# Nanobody substitutions against an NfeD-like domain

The target is an NfeD-like C-terminal domain-containing protein from Actinomycetes, possibly a single domain of it.

Target sequence: MSDEAVIGCVGVLVIGTRGAAGPGEVLVRVRGGSETFLAWSPEPLPAGATVLVIESRGTRQVDVSAWHDPVDL

Starting nanobody: EVKLVESGGGLVQPGGSLRLSCAASGFTLSDSMLGWYRQTPGKQRDLVADILHSGLLYYGDSVKGRFTISRDNTKNTVYLQMNSLKPEDTAVYYCARDRLTAYGYELYWGQGTQVTVSS

Predicted structure:
Amino acid sequence: MSDEAVIGCVGVLVIGTRGAAGPGEVLVRVRGGSETFLAWSPEPLPAGATVLVIESRGTRQVDVSAWHDPVDL
Amino acid sequence: EVKLVESGGGLVQPGGSLRLSCAASGFTLSDSMLGWYRQTPGKQRDLVADILHSGLLYYGDSVKGRFTISRDNTKNTVYLQMNSLKPEDTAVYYCARDRLTAYGYELYWGQGTQVTVSS
């Protein structure tokens, strides 16, 4: 069961992702608060990285990608 | 000194159950991500189940609904309850601890315990 409300939300990795070796943990700003999800990405991303949720795999698992605030460029 | 010692493996018939234990010392269980991996000859170790820092649980698709990971912080022990065992579950099972490094997570392994599912 996918969680479509989380797609497009921004979060911060609490636990870095491990690529194919396993998930990390992301805290996502969603539904007026913050919620924790298992996070997957094709390449490992470090703890502390800001990420965008690009897809939901289920209720508590999401795919994420690295996200850069455009004003920081 | 960090130690992870797996136990509870053995020979079991298809459809049977086993409970694996991982006794941890040298660190506090609540401060670590802990998981179970398994390896068959000639293959890479596969993630079976994982407990993340928040308490979220991960299970591999092939074991979801049959295996349950848990921990007992008072005994500094992580468990893997394996039900409805299949011949395909035959492997050496390893308890693993994630270490945070500058390069990401490093897995620290126990010695492994053999699980054999056969008629």

The target site combines strand residues, including V14, I15, E25, L38 and W40, with loops carrying R18, P23 and P44 to A47. Every structure and effect here comes from computer modelling of the interface, and none is confirmed by experiment.

Each variant is built on and compared with the best design so far, called the parent sequence. Initially this is the starting nanobody, which has no reliable modelled position on the target. Numbering is sequential along each chain, not by an antibody scheme, and residues belong to the binder unless assigned to the target.

## Variant 1

What do L56->V and L57->K do in CDR2?

Predicted binding is reduced. One leucine shrinks and its neighbour becomes positively charged, but neither design is placed reliably, so contacts cannot explain the decline.

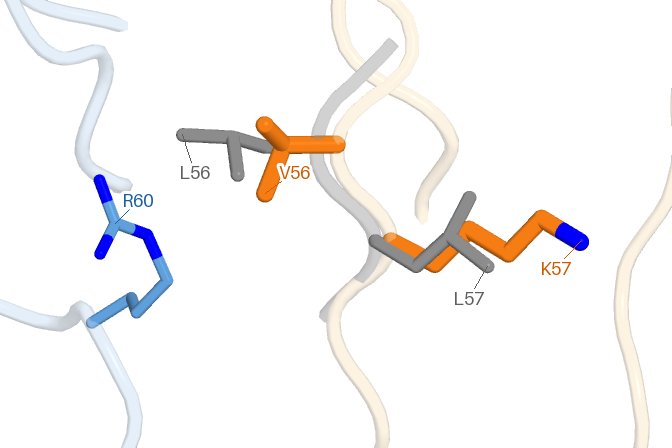
L56->V and L57->K near target R60, with the old binder laid onto the new pose, old side chains gray, new ones orange and target residues blue. Each close-up shows one of several predicted models, with close polar atoms joined by dashes; the discussion ignores those that don't recur across predictions.

## Variant 2

How do L52->M and H53->S affect the design?

Predicted binding is essentially unchanged, and the parent sequence stays. CDR2 does, however, gain a defined position. The flexible M52 lies against target P23, G24, E25 and L38, while the small, polar S53 hydrogen-bonds to target E25. Plausible contacts alone need not make a better predicted binder.

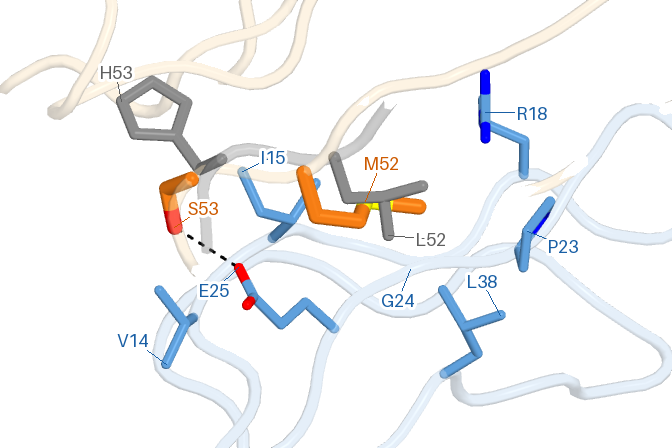
L52->M and H53->S with target P23, G24, E25 and L38.

## Variant 3

What follows from L57->T in CDR2 with Y103->D and Y105->D in CDR3?

The set is predicted to be harmful. Two aromatic rings give way to short acidic groups and a leucine becomes polar. Lost hydrophobic surface may matter, but no dependable pose supports that inference.

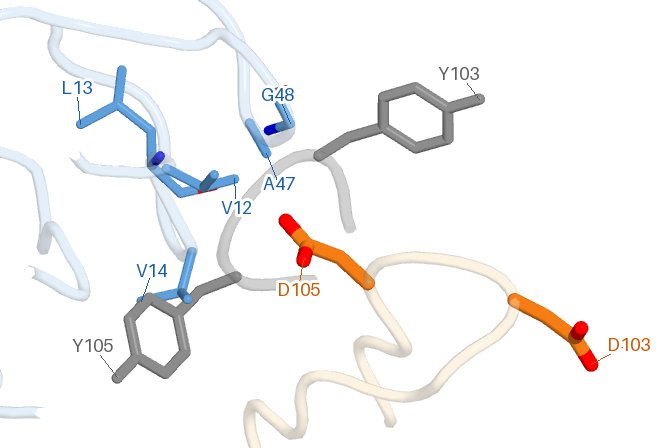
Y103->D and Y105->D near target V14 and A47, with the old binder laid onto the new pose.

## Variant 4

How does S54->N fare alongside Y105->M?

This variant is expected to be a weaker binder. CDR2 gains a larger polar group and CDR3 trades a ring for a flexible chain, with their placement unresolved.

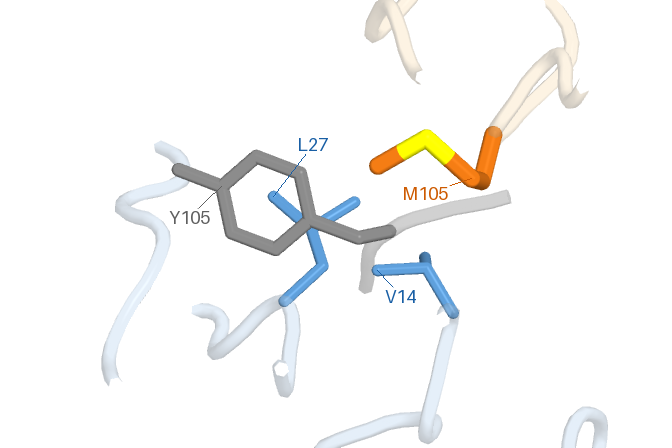
Y105->M near target V14 and L27, with the old binder overlaid on the new pose.

## Variant 5

What if Y105->M comes with L57->V and Y58->F?

The combination is predicted to impair binding. Position 57 shortens and position 58 loses its hydroxyl. Y105->M recurs, but with other changes present and an uncertain pose, it cannot take the blame alone.

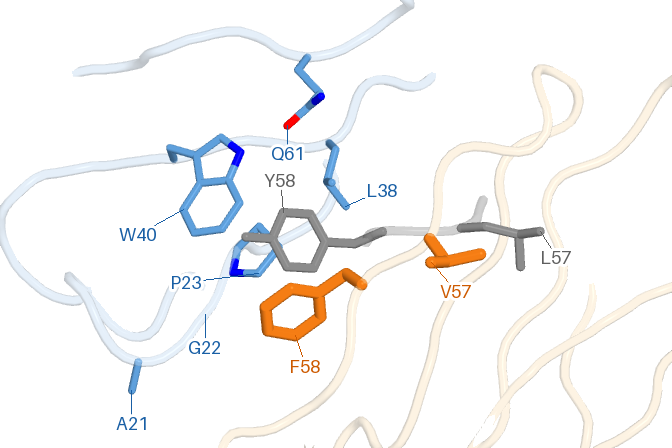
L57->V and Y58->F with target P23, L38 and W40.

## Variant 6

What is the effect of S54->T in CDR2 and D98->N in CDR3?

Predicted binding is reduced. Both changes are modest, an added methyl group and a neutralized charge, and there are no trustworthy contacts to account for the result.

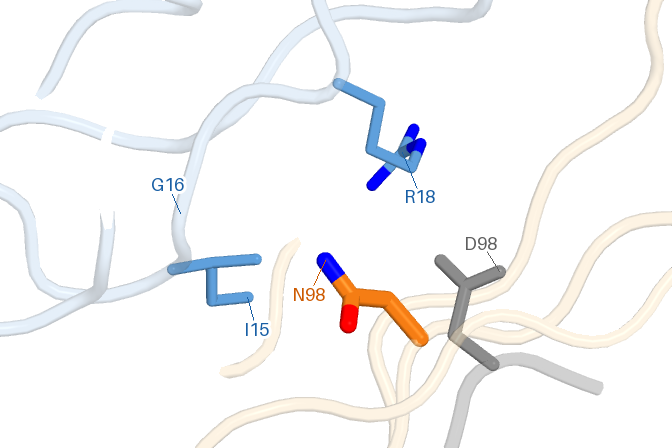
D98->N with target I15, G16 and R18.

## Variant 7

How does the design respond to H53->F and D98->Q?

It becomes a poorer predicted binder. Phenylalanine lacks histidine's hydrogen-bonding nitrogens and glutamine lacks aspartate's charge. The complex is too uncertain to show which matters.

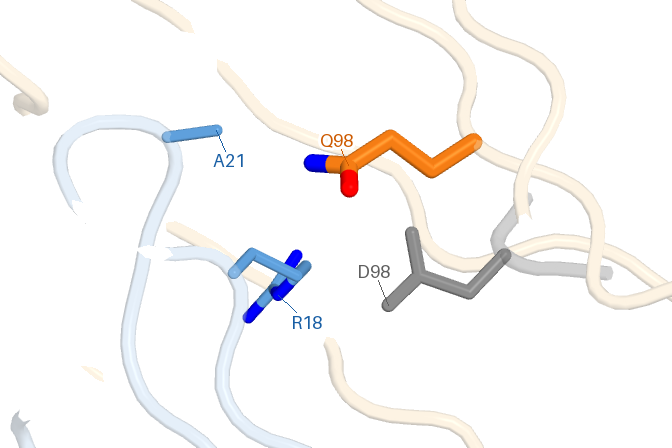
D98->Q with target R18 and A21.

## Variant 8

What happens with Y58->V and Y105->F?

The pair is predicted to be harmful. Both positions lose a hydroxyl, and position 58 also loses its ring, while the binder remains without a settled position.

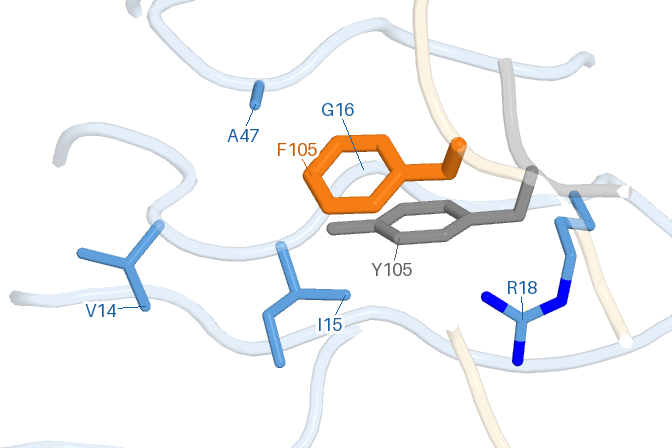
Y105->F with target V14, I15, R18 and A47.

## Variant 9

What do L57->H and Y58->N do together?

They are predicted to impair binding. This stretch of CDR2 becomes more polar and may offer less surface to bury, although its contacts are unknown.

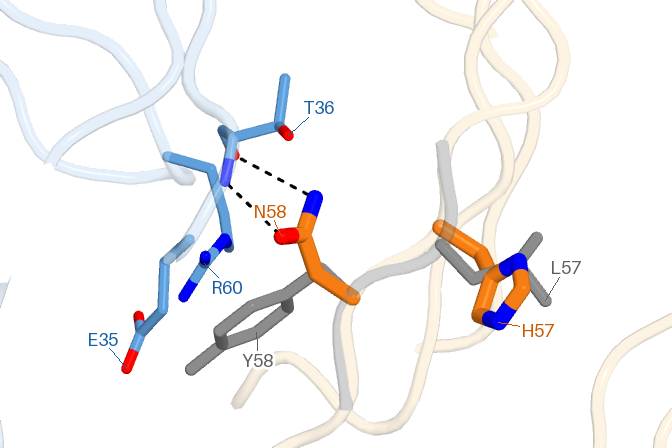
L57->H and Y58->N near target E35, T36 and R60, with the old binder laid onto the new pose.

## Variant 10

How do H53->N and D98->E compare with the parent sequence?

The result is expected to be a weaker binder, again with no clear pose. Glutamate keeps the negative charge on a longer arm, so preserving charge is not enough in this pairing.

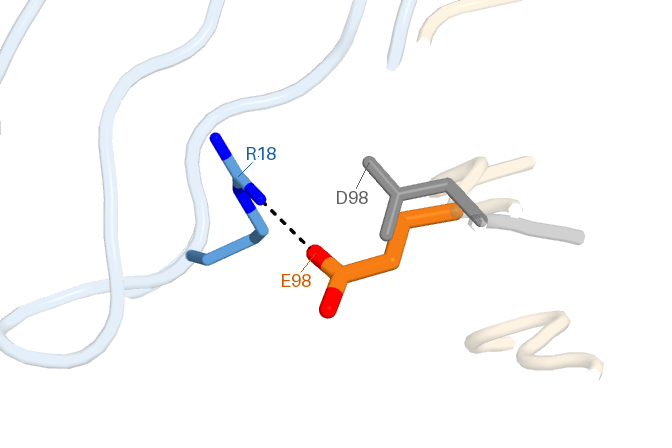
D98->E with target R18.

## Variant 11

What if H53->N is paired with D98->H?

Predicted binding is reduced, and the placement stays uncertain. Every replacement of D98 has accompanied a decline, which suggests that aspartate suits this position, though none is tested alone.

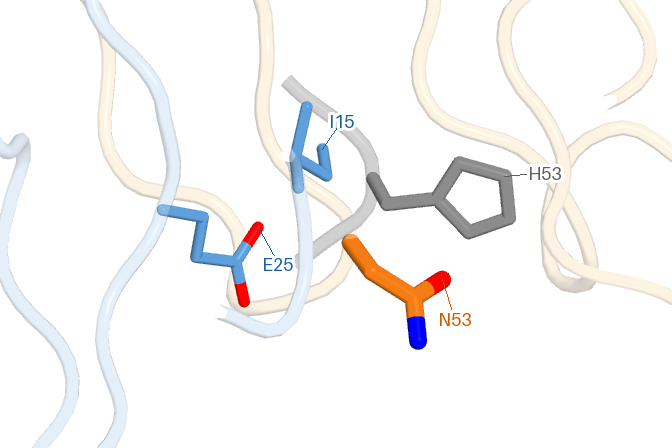
H53->N with target I15 and E25.

## Variant 12

What comes of L52->T and Y58->D?

The variant is a poorer predicted binder, so the starting design remains the parent sequence. Smaller, more polar side chains may deprive CDR2 of packing surface, but no reliable structure confirms this.

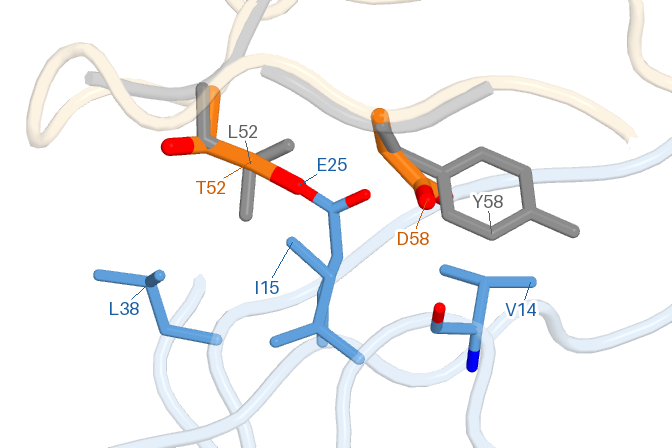
L52->T and Y58->D near target I15, E25 and L38, with the old binder overlaid on the new pose.

## Variant 13

How does L52->M fare with Y103->R?

Predicted binding is improved, and both substitutions enter the parent sequence. In a now well-defined complex, M52 rests against target I15, P23, G24, E25 and L38. Unbranched methionine may follow this largely nonpolar surface better than leucine. R103 makes no lasting target contact. Since L52->M brings no gain alongside H53->S in variant 2, methionine cannot take sole credit.

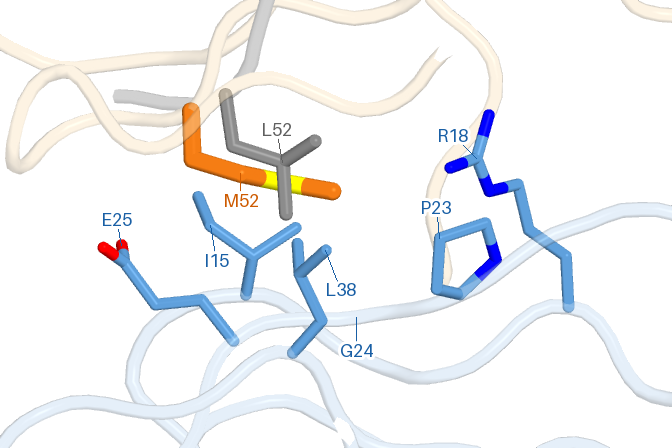
L52->M with target I15, P23, G24, E25 and L38.

## Variant 14

What do T101->W and A102->K do in CDR3?

They are predicted to be helpful, and both are carried forward. T101 and A102 only graze target P46 and A47. W101 instead packs against target V12, V14 and G48, and its backbone hydrogen-bonds to that of target V14, while K102 merely brushes target A47.

Elsewhere, H53 gains a hydrogen bond to target E25, D98 meets target I15, and L100 meets target V14. The broad indole covering nonpolar surface is a plausible cause, though the substitutions are not separated.

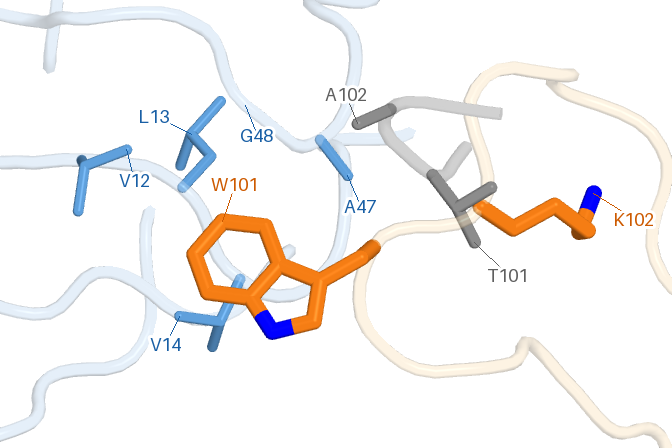
T101->W and A102->K near target V12, V14, A47 and G48, with the old binder laid onto the new pose.

## Variant 15

What follows from H53->S with W101->T?

Predicted binding is sharply reduced, and the binder loses its defined position. In the parent sequence, H53 packs against and hydrogen-bonds to target E25, while W101 covers the patch around target V14. Threonine probably cannot replace that coverage, but the paired change leaves the cause open.

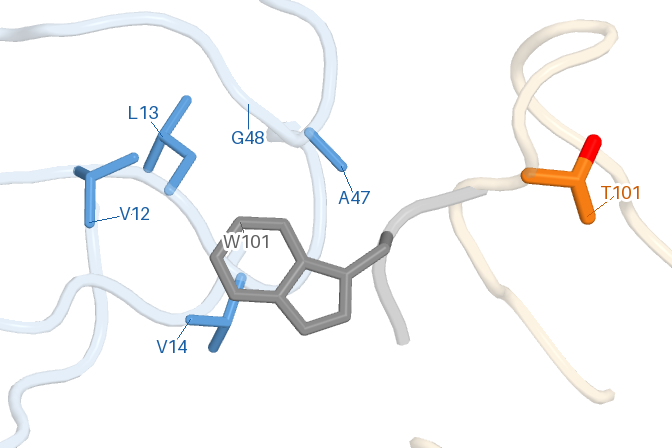
W101->T near target V12, V14 and G48, with the variant laid onto the earlier design's pose.

## Variant 16

How do M52->W and L100->F affect the design?

It is expected to be a much weaker binder, with no dependable pose. In the parent sequence, M52 fits against target P23, G24, E25 and L38, and L100 against target V14 and I15. Both replacements are hydrophobic, so the likely problem is the bulk or rigidity of one or both rings.

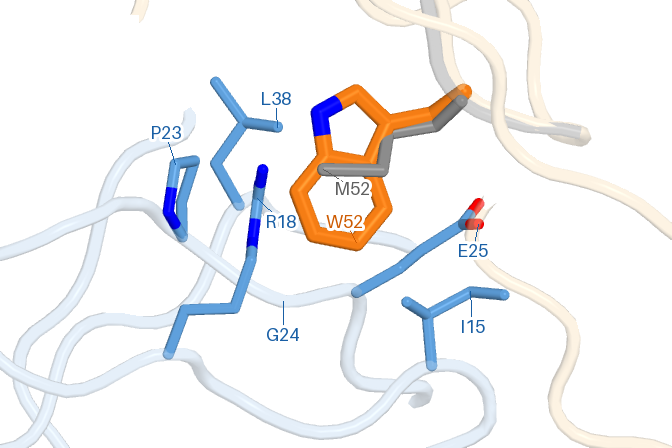
M52->W near target P23, E25 and L38, with the variant overlaid on the earlier design's pose.

## Variant 17

What happens when H53->S, K102->A and Y105->R are combined?

Predicted binding is greatly improved, and this becomes the parent sequence. S53 keeps a hydrogen bond to target E25, though histidine's packing and backbone bond are gone. A102 lightly touches target P46 and A47, where K102 brushed only the latter. R105 has no persistent contact, giving up tyrosine's place on target P44, L45 and P46.

L100 leaves target V14 and I15 for that loop, where it forms a backbone-to-backbone hydrogen bond with target A47, and W101 now rests on target A47. R99 gains a hydrogen bond to the backbone of target V14, D98 shifts from target I15 to target R18, and M52 regains target I15.

The gain may come from this reseating of CDR3, although no substitution is isolated. S53 is evidently tolerated here, which points toward W101->T as the trouble in variant 15.

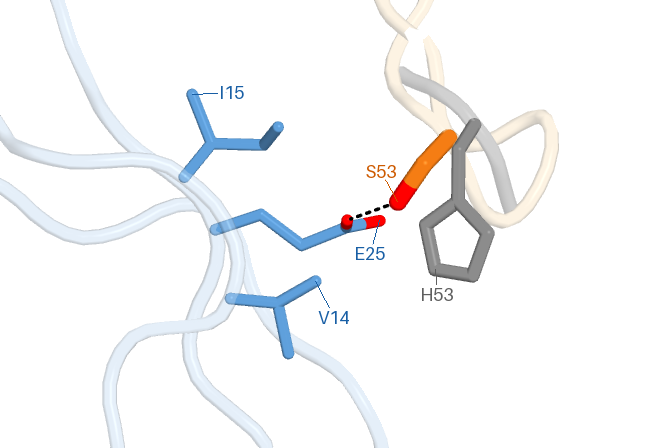
H53->S with target V14, I15 and E25.

## Variant 18

What is the effect of L100->V and L107->I in CDR3?

The pair is predicted to be very harmful. V100 keeps the backbone bond to target A47 and touches target G16, P44 and P46, but no longer reaches target L45. R99 loses its contacts with target V14 and I15, and W101 leaves target A47, although M33 gains packing against target R18. Position 107 makes no stable contact in either design, so the shorter side chain at 100 is the likelier cause.

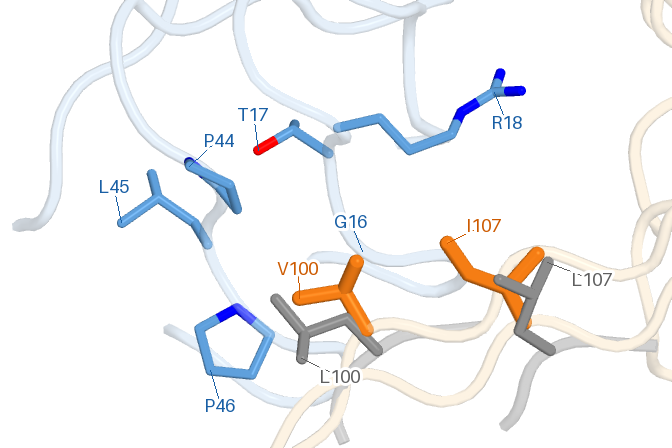
L100->V and L107->I with target G16, P44, L45 and P46.

## Variant 19

How do L56->Y and L57->F fare in CDR2?

They give a far poorer predicted binder that cannot be placed reliably. In the parent sequence, L56 lies along target T36, F37 and L38, while L57 only skims target L38. A tyrosine at 56 may crowd that strand, though F57 could also contribute.

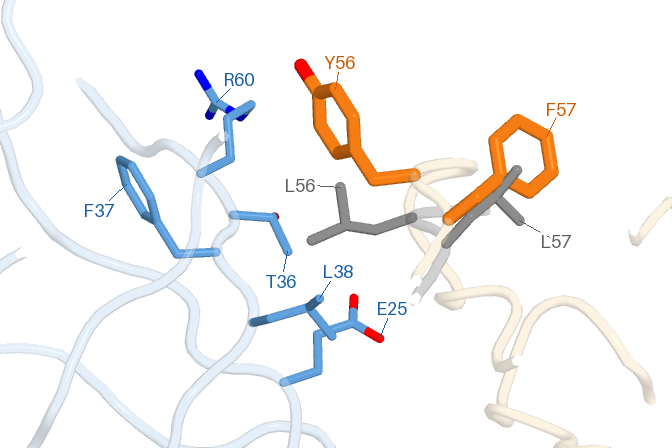
L56->Y and L57->F near target T36, F37 and L38, with the variant in close-up.

## What the target wants from a binder

The best design is variant 17, a far better predicted binder than the start. It carries L52->M, H53->S, T101->W, Y103->R and Y105->R.

Final sequence: EVKLVESGGGLVQPGGSLRLSCAASGFTLSDSMLGWYRQTPGKQRDLVADIMSSGLLYYGDSVKGRFTISRDNTKNTVYLQMNSLKPEDTAVYYCARDRLWARGRELYWGQGTQVTVSS

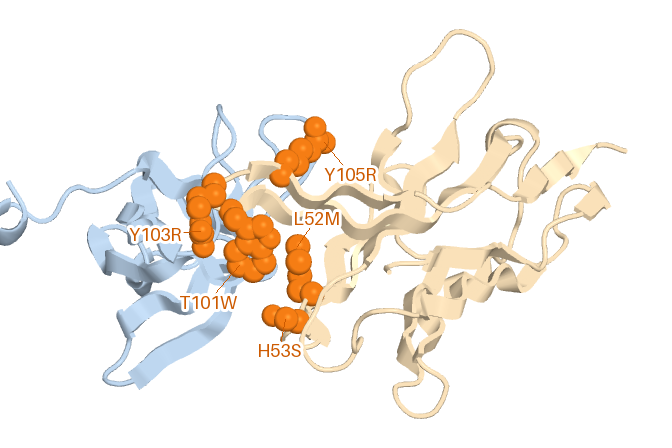
The whole final complex, with the target pale blue, the binder pale orange and side chains that differ from the start as orange spheres.

The predictions favor nonpolar packing across the target's strands: flexible M52 against target I15, P23 and L38, aliphatic L56 along target T36 to L38, aromatic Y58 against target P23, L38 and W40, and M33 of CDR1 on target I15. The target's charges take polar partners. The small S53 and S54 hydrogen-bond to target E25, while target R18 receives a salt bridge from D50, a hydrogen bond from framework Y37 and packing from D98.

In CDR3, the predictions favor R99 bonding to the backbone of target V14, a leucine at 100 long enough to span target P44 to P46, and tryptophan at 101 against target A47. The arginines at 103 and 105 accompany gains without steady contacts, so any benefit may be indirect.

The predictions argue against bulky rings at 52, 56 and 100, smaller side chains at 100 and 101, and replacing Y58 or D98. Each of these cautions is inferred from substitutions made in combination.